Biochemist: What surface does this antibody Fv cover?

Structural biologist: Mainly two helices and their adjoining loops on a DUF211 domain-containing protein from unclassified Candidatus Bathyarchaeota. All structures and binding changes here are computed, not measured.

Biochemist: I'll number each chain sequentially. The target is: MVKKGIRHIVLDVLKPHQPGLPEFAEYICELKEVNRADVSLIEMDERTDSLKVVIDGNSVNFENLKEHISKIGAVIHSVDQVIVEEYPSRQQ

The starting Fv is: VH: QVQLQQSGAELVKPGASVKLSCKASGYTFTYLIIYWVKQRPGQGLEWIGEILLKTGNTNFNEKFKSKATLTVDKSSSTAYMQLSSLTSEDSAVYYCTRMGRYDYWGQGTLVTVSA VL: DIQMTQSPASLSVSVGETVTITCRASENILDSLAWYQQKQGKSPQLLVYAADNLEDGVPSRFSGSGSGTQYSLKINSLQSEDFGSYYCQHDLKGRITFGGGTKLEIK

Predicted structure:
Amino acid sequence: MVKKGIRHIVLDVLKPHQPGLPEFAEYICELKEVNRADVSLIEMDERTDSLKVVIDGNSVNFENLKEHISKIGAVIHSVDQVIVEEYPSRQQ
Amino acid sequence: QVQLQQSGAELVKPGASVKLSCKASGYTFTYLIIYWVKQRPGQGLEWIGEILLKTGNTNFNEKFKSKATLTVDKSSSTAYMQLSSLTSEDSAVYYCTRMGRYDYWGQGTLVTVSA
Amino acid sequence: DIQMTQSPASLSVSVGETVTITCRASENILDSLAWYQQKQGKSPQLLVYAADNLEDGVPSRFSGSGSGTQYSLKINSLQSEDFGSYYCQHDLKGRITFGGGTKLEIK
Repeated sequence: MVKKGIRHIVLDVLKPHQPGLPEFAEYICELKEVNRADVSLIEMDERTDSLKVVIDGNSVNFENLKEHISKIGAVIHSVDQVIVEEYPSRQQ
Repeated sequence: QVQLQQSGAELVKPGASVKLSCKASGYTFTYLIIYWVKQRPGQGLEWIGEILLKTGNTNFNEKFKSKATLTVDKSSSTAYMQLSSLTSEDSAVYYCTRMGRYDYWGQGTLVTVSA
Repeated sequence: DIQMTQSPASLSVSVGETVTITCRASENILDSLAWYQQKQGKSPQLLVYAADNLEDGVPSRFSGSGSGTQYSLKINSLQSEDFGSYYCQHDLKGRITFGGGTKLEIK
């Protein structure tokens, strides 16, 4: 059986000032398919933070990721990189 | 260790309202989402809705939008669900749960609607 | 809304048998599927997430499989503690729907 999915995705995210970066990274990692979230502040204006968000995981579900971060008022401005991997179905 | 403690069983009359509680403890994560699930006797599970404890933001199954009201007391980390205009169809066990990185379910609250 | 059709509704099986429970979604749910176990009088417990990932602490005799609209939970060499009800659940796009459940009884 061959398994493939998003292993790595880079996002440009616009979020409210709250939550801060540590809380936001922890919130992303609440998704079970997310193994690592790397969140960097790129720009801050009066009402929002612009972030680079790098996510590593096992078969990351983009629609669920998008929905998850939208619950705290964040939006994905762009998807800047995606890495998909395919694995052999049989390994001994 | 995360725990979800639910309020005790309720026996109520048709047409009344009831308010159930779910207290979250043993966690340091501030953006916790609490989900509510209904289970009628001998039947399956239905998602009612969810609430983000930090903000009070909610999301509902449309079927329950006029039946259930979700609120939070942020200072006590307690989520509440009020069920209104009760009928026999509302007799069920109601669970609160954290469906995320760490899957935790409250013990359930039995609501019995009886004339 | 995405409908989840779970089968069979009940099974009567002996310890040591292999059991397969299936769940069909009305549209592609992109592997956003979980399996829960509920023992009599207890709260549900997560077994499998994202179609085929075992939750920590779940015995390896449980396995999830499938993709698209067709998913399965398999229990190899059934143990006495495995009887109860099993539910599939999708959570795609912020919506949550459970399957109708499968009651697993000891023959």

What about heavy-chain isoleucine 33 to methionine with light-chain serine 32 to leucine?

Structural biologist: Ile33 rests against target Tyr27, and Ser32 hydrogen-bonds to target Asn64. Predicted affinity decreases. Met33 shifts to target Lys71, while Leu32 contacts target Asn61 and Asn64 without that bond. Light-chain Lys93 also loses its contacts, so leucine may crowd this polar patch.

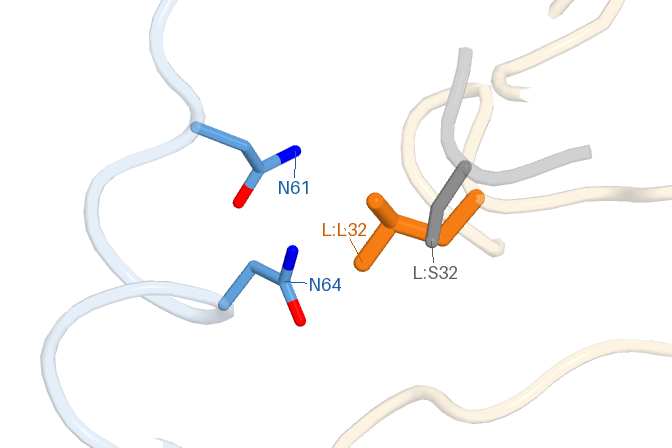
Light-chain serine 32 to leucine near target Asn61 and Asn64, with the old side chain gray, the new orange and target residues blue. Dashes in these pictures mark polar contacts in a single prediction; the text counts only contacts that most of the models share.

Biochemist: And heavy-chain tyrosine 31 to glutamate with light-chain leucine 92 to valine?

Structural biologist: Tyr31 lies against target Pro19, Glu23, Tyr27 and Ile72; Leu92 grazes target Asn61, Glu63 and Asn64. Predicted affinity falls sharply. Glu31 keeps only Tyr27 and Ile72, and Val92 has no steady contact. An acid probably suits neither the nonpolar surface nor nearby Glu23.

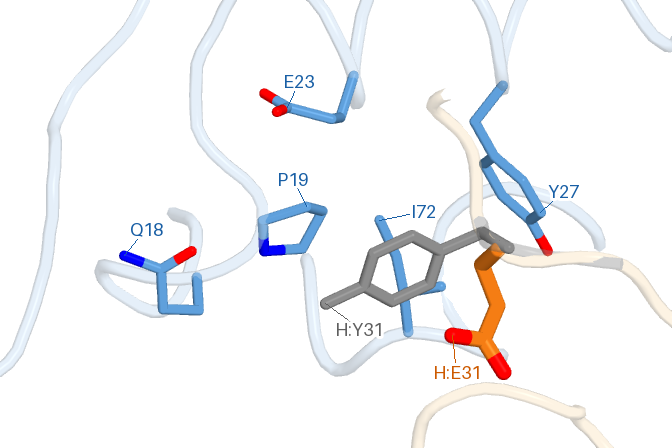
Heavy-chain tyrosine 31 to glutamate near target Pro19, Glu23, Tyr27 and Ile72.

Biochemist: Take light-chain leucine 30 to aspartate and glycine 94 to lysine.

Structural biologist: The Leu30 backbone hydrogen-bonds to target Asn61, and Gly94 skims target Glu67. The pair is computed to be unfavorable. Asp30 keeps the bond and Lys94 meets Glu67, but heavy-chain Arg101 loses several backbone bonds, perhaps because the Fv shifts.

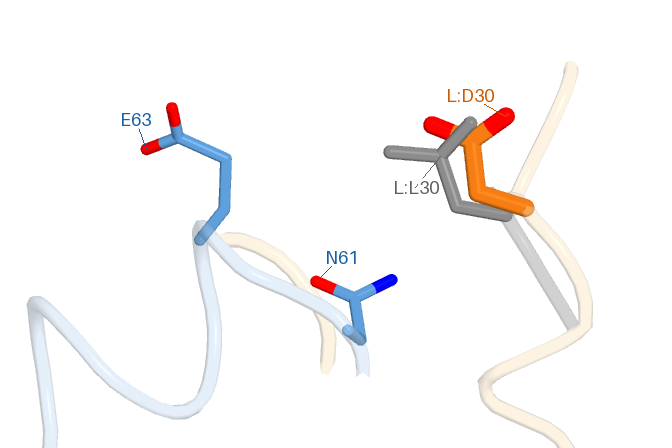
Light-chain leucine 30 to aspartate near target Asn61 and Glu63.

Biochemist: How about heavy-chain tyrosine 31 to histidine and isoleucine 33 to tyrosine, plus light-chain aspartate 52 to leucine?

Structural biologist: Tyr31 and Ile33 both touch target Tyr27, and Asp52 forms a salt bridge with target Lys3. This mutant is expected to reduce affinity greatly. His31 bonds to target Glu23 but loses Ile72, and Tyr33 adds target Lys71. Leu52 still touches Lys3 but cannot pair with its charge, a plausible cost.

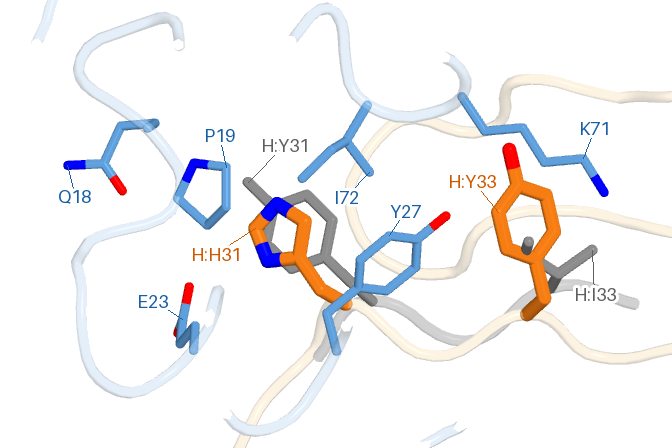
Heavy-chain tyrosine 31 to histidine and isoleucine 33 to tyrosine near target Glu23, Tyr27 and Lys71.

Biochemist: What of heavy-chain tyrosine 31 to phenylalanine and arginine 101 to proline?

Structural biologist: Tyr31 spans its patch around target Pro19; Arg101 hydrogen-bonds along the target backbone at Cys29 through Lys32 and at Val34. The combination is predicted to impair binding severely. Phe31 retains only Pro19, and Pro101 just brushes Lys32. Loosening both sites together may explain it.

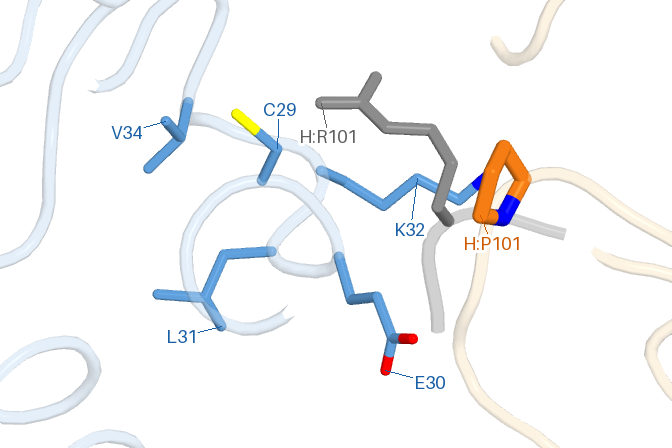
Heavy-chain arginine 101 to proline near target Cys29, Glu30, Leu31, Lys32 and Val34.

Biochemist: And heavy-chain arginine 101 to proline with light-chain serine 32 to alanine and asparagine 53 to lysine?

Structural biologist: Arg101 has those backbone bonds, Ser32 bonds to target Asn64, and Asn53 has no steady partner. Predicted affinity rises, making this the current lead. Pro101 rests on target Glu30 and keeps a backbone bond to Lys32, while Ala32 hardly touches the target. Lys53 reaches target Asn58 and bonds to Ser59 and Tyr87, and light-chain Asp52 also engages Tyr87. That wider footprint may outweigh the lost bonds, though no replacement is isolated.

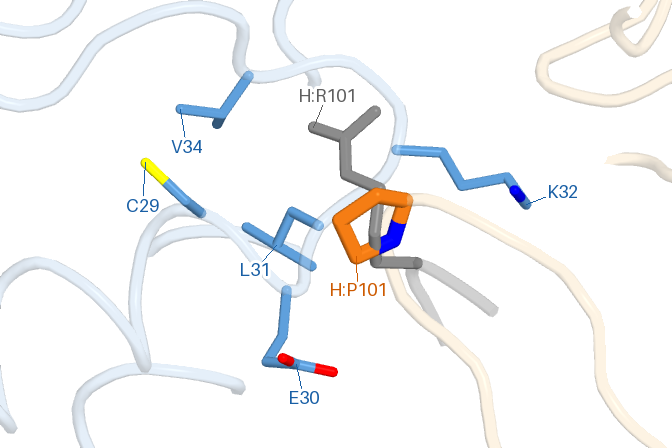
Heavy-chain arginine 101 to proline beside target Glu30, Leu31 and Lys32.

Biochemist: On that lead, what about heavy-chain leucine 52 to methionine and light-chain aspartate 31 to serine?

Structural biologist: Leu52 grazes target Tyr27, Lys71 and Ile72, and Asp31 makes a salt bridge with target Lys3. Predicted affinity decreases steeply, and no reliable binding arrangement emerges. Removing the acid facing Lys3 is one possible cause.

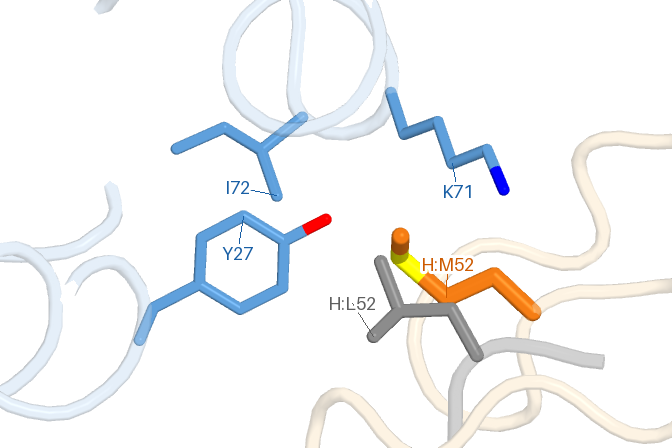
Heavy-chain leucine 52 to methionine near target Tyr27, Lys71 and Ile72.

Biochemist: Consider heavy-chain glycine 100 to serine, with light-chain glutamate 55 to arginine and aspartate 91 to glutamate.

Structural biologist: Gly100 bonds through its backbone to target Lys32, Glu55 pairs with that lysine, and Asp91 hydrogen-bonds to target Asn64. The set is computed to be strongly unfavorable. The mutant's placement is too uncertain to assign contacts, but arginine would plausibly repel Lys32.

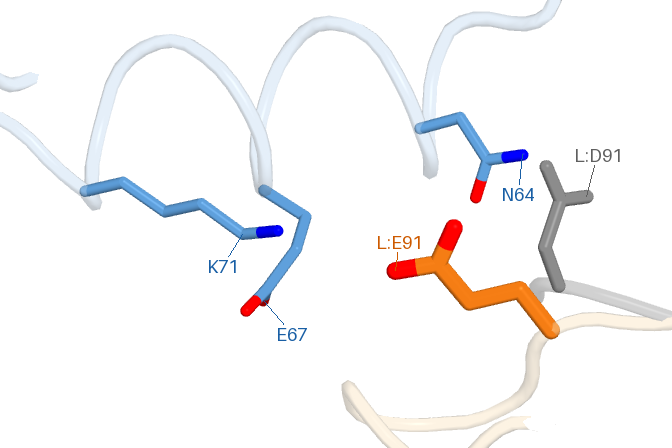
Light-chain aspartate 91 to glutamate, overlaid on the lead's pose, near target Asn64, Glu67 and Lys71.

Biochemist: And heavy-chain glycine 100 to lysine with tyrosine 102 to phenylalanine?

Structural biologist: Gly100 has its bond to target Lys32, which Tyr102 only brushes. Predicted affinity is essentially unchanged, so the current lead stays. Lys100 pairs with target Glu67 but sits near Lys71, Phe102 has no steady contact, and heavy-chain Pro101 loses its contacts. Gains and losses may cancel.

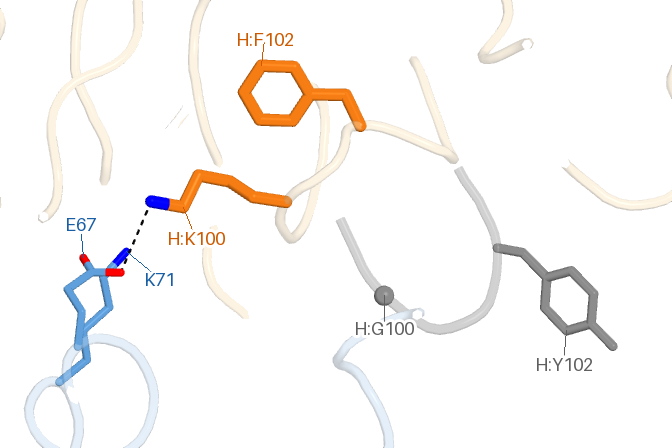
Heavy-chain glycine 100 to lysine and tyrosine 102 to phenylalanine near target Glu67 and Lys71, with the old binder overlaid on the new pose.

Biochemist: Suppose heavy-chain glycine 100 to lysine comes with light-chain lysine 93 to phenylalanine.

Structural biologist: Gly100 again bonds to target Lys32; Lys93 touches target Glu63 and makes a backbone bond to Asn64. Predicted affinity holds about level, and neither replacement is kept. Lys100 makes backbone bonds with target Glu30 and Lys32, touches Leu31 and pairs with Glu67. Phe93 keeps Glu63 but loses Asn64, possibly offsetting that.

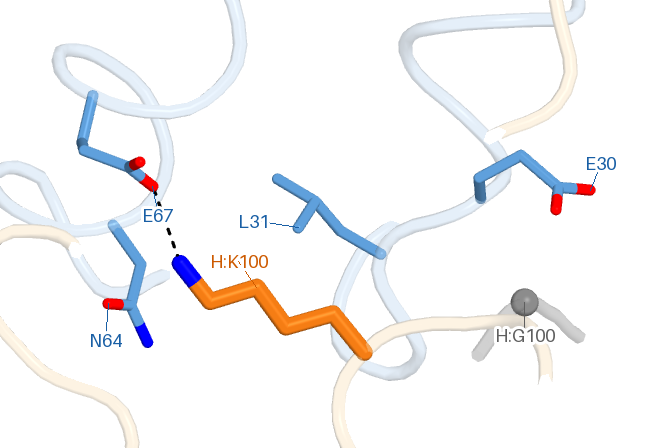
Heavy-chain glycine 100 to lysine near target Glu30, Leu31 and Glu67, with the old binder overlaid on the new pose.

Biochemist: What about heavy-chain glycine 100 to lysine with lysine 54 to glycine?

Structural biologist: Gly100 has the same bond, and Lys54 has no steady target contact. This mutant is expected to enhance affinity and becomes the current lead. Lys100 bonds to the backbone of target Glu30 and Lys32, heavy-chain Asp103 gains a salt bridge with Lys32, and heavy-chain Tyr31 leaves target Tyr27 and Ile72. Both earlier Lys100 mutants are neutral, so Gly54 may help indirectly, though it makes no steady contact.

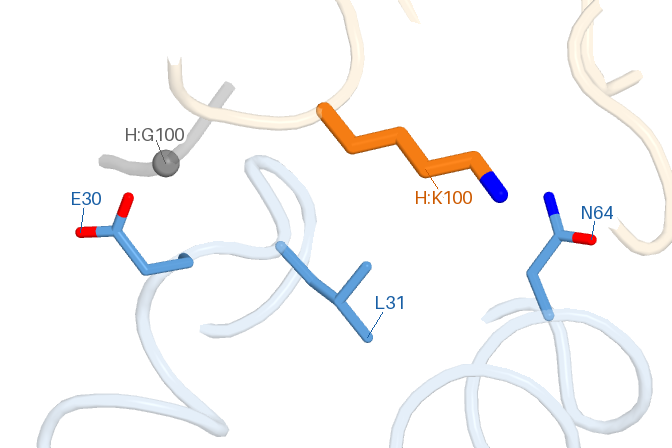
Heavy-chain glycine 100 to lysine near target Glu30, Leu31 and Asn64, with the old binder overlaid on the new pose.

Biochemist: And heavy-chain tyrosine 31 to tryptophan with isoleucine 33 to valine?

Structural biologist: Tyr31 now touches target Pro19 and Glu23, and Ile33 touches target Tyr27. The pair is computed to be roughly neutral and is not retained. Trp31 adds target Gln18 and Ile72, while Val33 nearly loses Tyr27. The larger ring may compensate for the shorter neighbor.

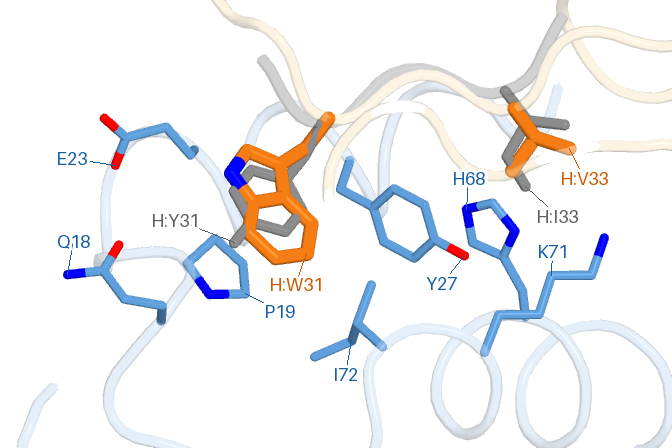
Heavy-chain tyrosine 31 to tryptophan and isoleucine 33 to valine near target Gln18, Pro19, Glu23, Tyr27 and Ile72.

Biochemist: How about heavy-chain tyrosine 102 to phenylalanine and light-chain leucine 92 to phenylalanine?

Structural biologist: Tyr102 has no steady contact, and Leu92 skims target Asn61, Glu63 and Asn64. Together they are predicted to improve binding, and both join the current lead. Phe92 settles against Glu63, perhaps covering more surface, while Phe102 stays off the target. Their contributions cannot be separated.

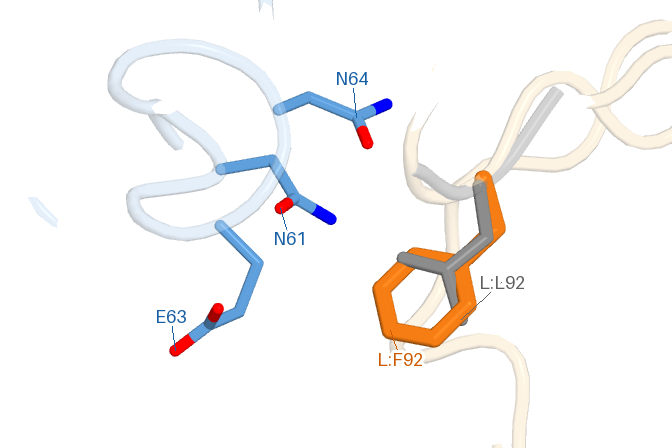
Light-chain leucine 92 to phenylalanine near target Asn61, Glu63 and Asn64.

Biochemist: Then light-chain phenylalanine 92 to leucine with arginine 95 to glutamine?

Structural biologist: Phe92 touches target Glu63, and Arg95 has no steady partner. Predicted affinity barely moves, and the current lead stands. Leu92 returns to glancing contact and Gln95 stays clear, so the Phe92 contact seems insufficient to explain the previous gain.

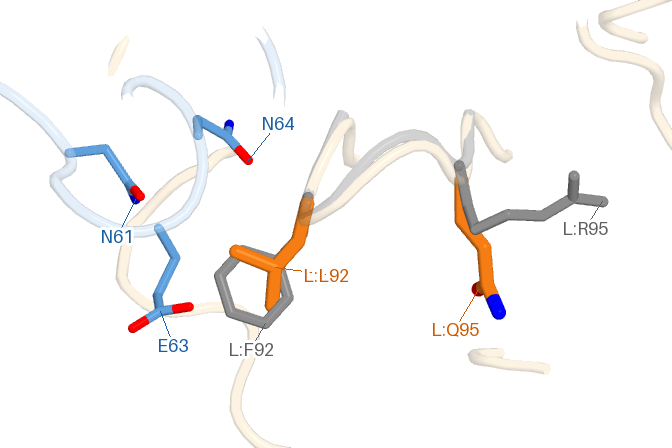
Light-chain phenylalanine 92 to leucine and arginine 95 to glutamine near target Asn61, Glu63 and Asn64.

Biochemist: What of heavy-chain tyrosine 27 to valine and glutamate 50 to lysine, with light-chain aspartate 31 to leucine?

Structural biologist: Heavy-chain Tyr27 grazes target Glu26; Glu50 and Asp31 form salt bridges with target Lys71 and Lys3, respectively. Predicted affinity falls drastically, with no dependable model of the complex. Removing both acids, and facing Lys71 with another lysine, probably contributes.

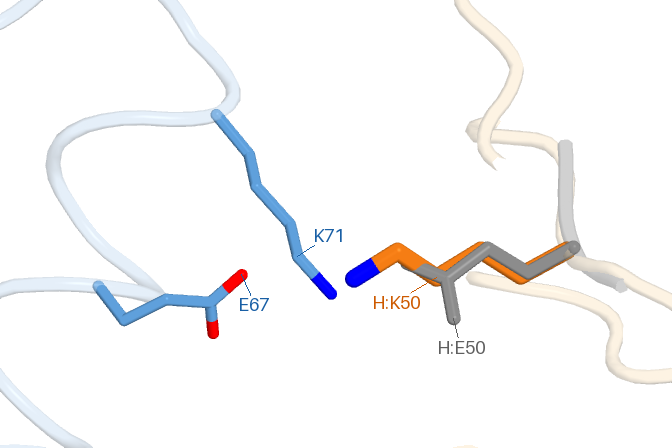
Heavy-chain glutamate 50 to lysine, overlaid on the lead's pose, near target Glu67 and Lys71.

Biochemist: And heavy-chain tyrosine 31 to asparagine with isoleucine 33 to valine?

Structural biologist: Tyr31 covers target Pro19 and Glu23, and Ile33 meets target Tyr27. The mutant is expected to reduce affinity. Asn31 bonds to the Glu23 backbone and touches Tyr27 but leaves Pro19; Val33 keeps Tyr27. Since tryptophan with the same valine is neutral, losing the large ring probably matters.

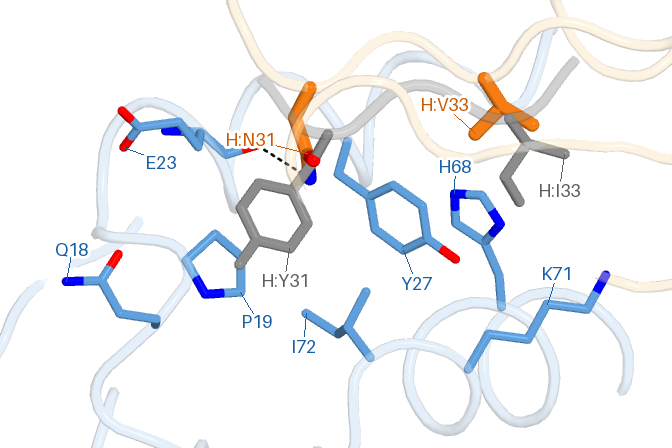
Heavy-chain tyrosine 31 to asparagine and isoleucine 33 to valine near target Pro19, Glu23 and Tyr27.

Biochemist: Which design is best overall?

Structural biologist: The current lead, with heavy-chain Gly54, Lys100, Pro101 and Phe102 and light-chain Ala32, Lys53 and Phe92. Its predicted affinity rises far above the start's, and its interface is confidently modelled: VH: QVQLQQSGAELVKPGASVKLSCKASGYTFTYLIIYWVKQRPGQGLEWIGEILLGTGNTNFNEKFKSKATLTVDKSSSTAYMQLSSLTSEDSAVYYCTRMKPFDYWGQGTLVTVSA VL: DIQMTQSPASLSVSVGETVTITCRASENILDALAWYQQKQGKSPQLLVYAADKLEDGVPSRFSGSGSGTQYSLKINSLQSEDFGSYYCQHDFKGRITFGGGTKLEIK

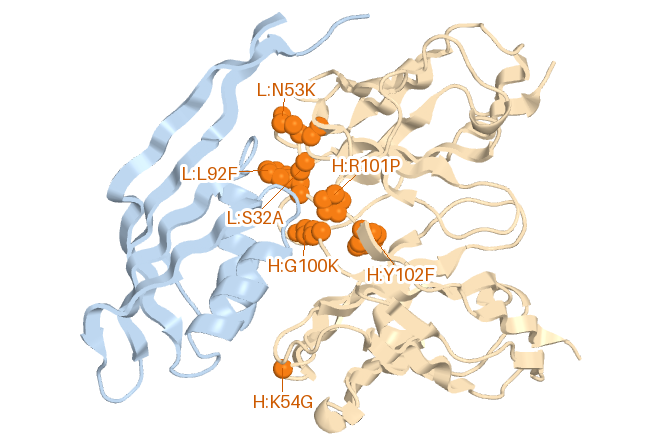
The final complex, target pale blue and binder pale orange, with side chains that differ from the start as orange spheres.

Biochemist: So what does this target want?

Structural biologist: The predictions favor acids facing its lysines: light-chain Asp31 and Asp52 at target Lys3, light-chain Glu55 and heavy-chain Asp103 at Lys32, and heavy-chain Glu50 at Lys71. Heavy-chain Arg98 and Lys100 answer target Glu30 and Glu67, with Lys100 also supplying backbone bonds.

They also favor tyrosine or tryptophan at heavy-chain 31 over target Pro19, a branched nonpolar residue at heavy-chain 33 by target Tyr27, a long hydrogen-bond donor at light-chain 53 toward target Ser59 and Tyr87, and a small residue at light-chain 32, leaving room for backbone bonds to target Asn61 and Asn64.

They disfavor removing or reversing those acids and putting smaller polar or acidic residues at heavy-chain 31. Because the replacements come in groups, these single-position preferences remain inferences.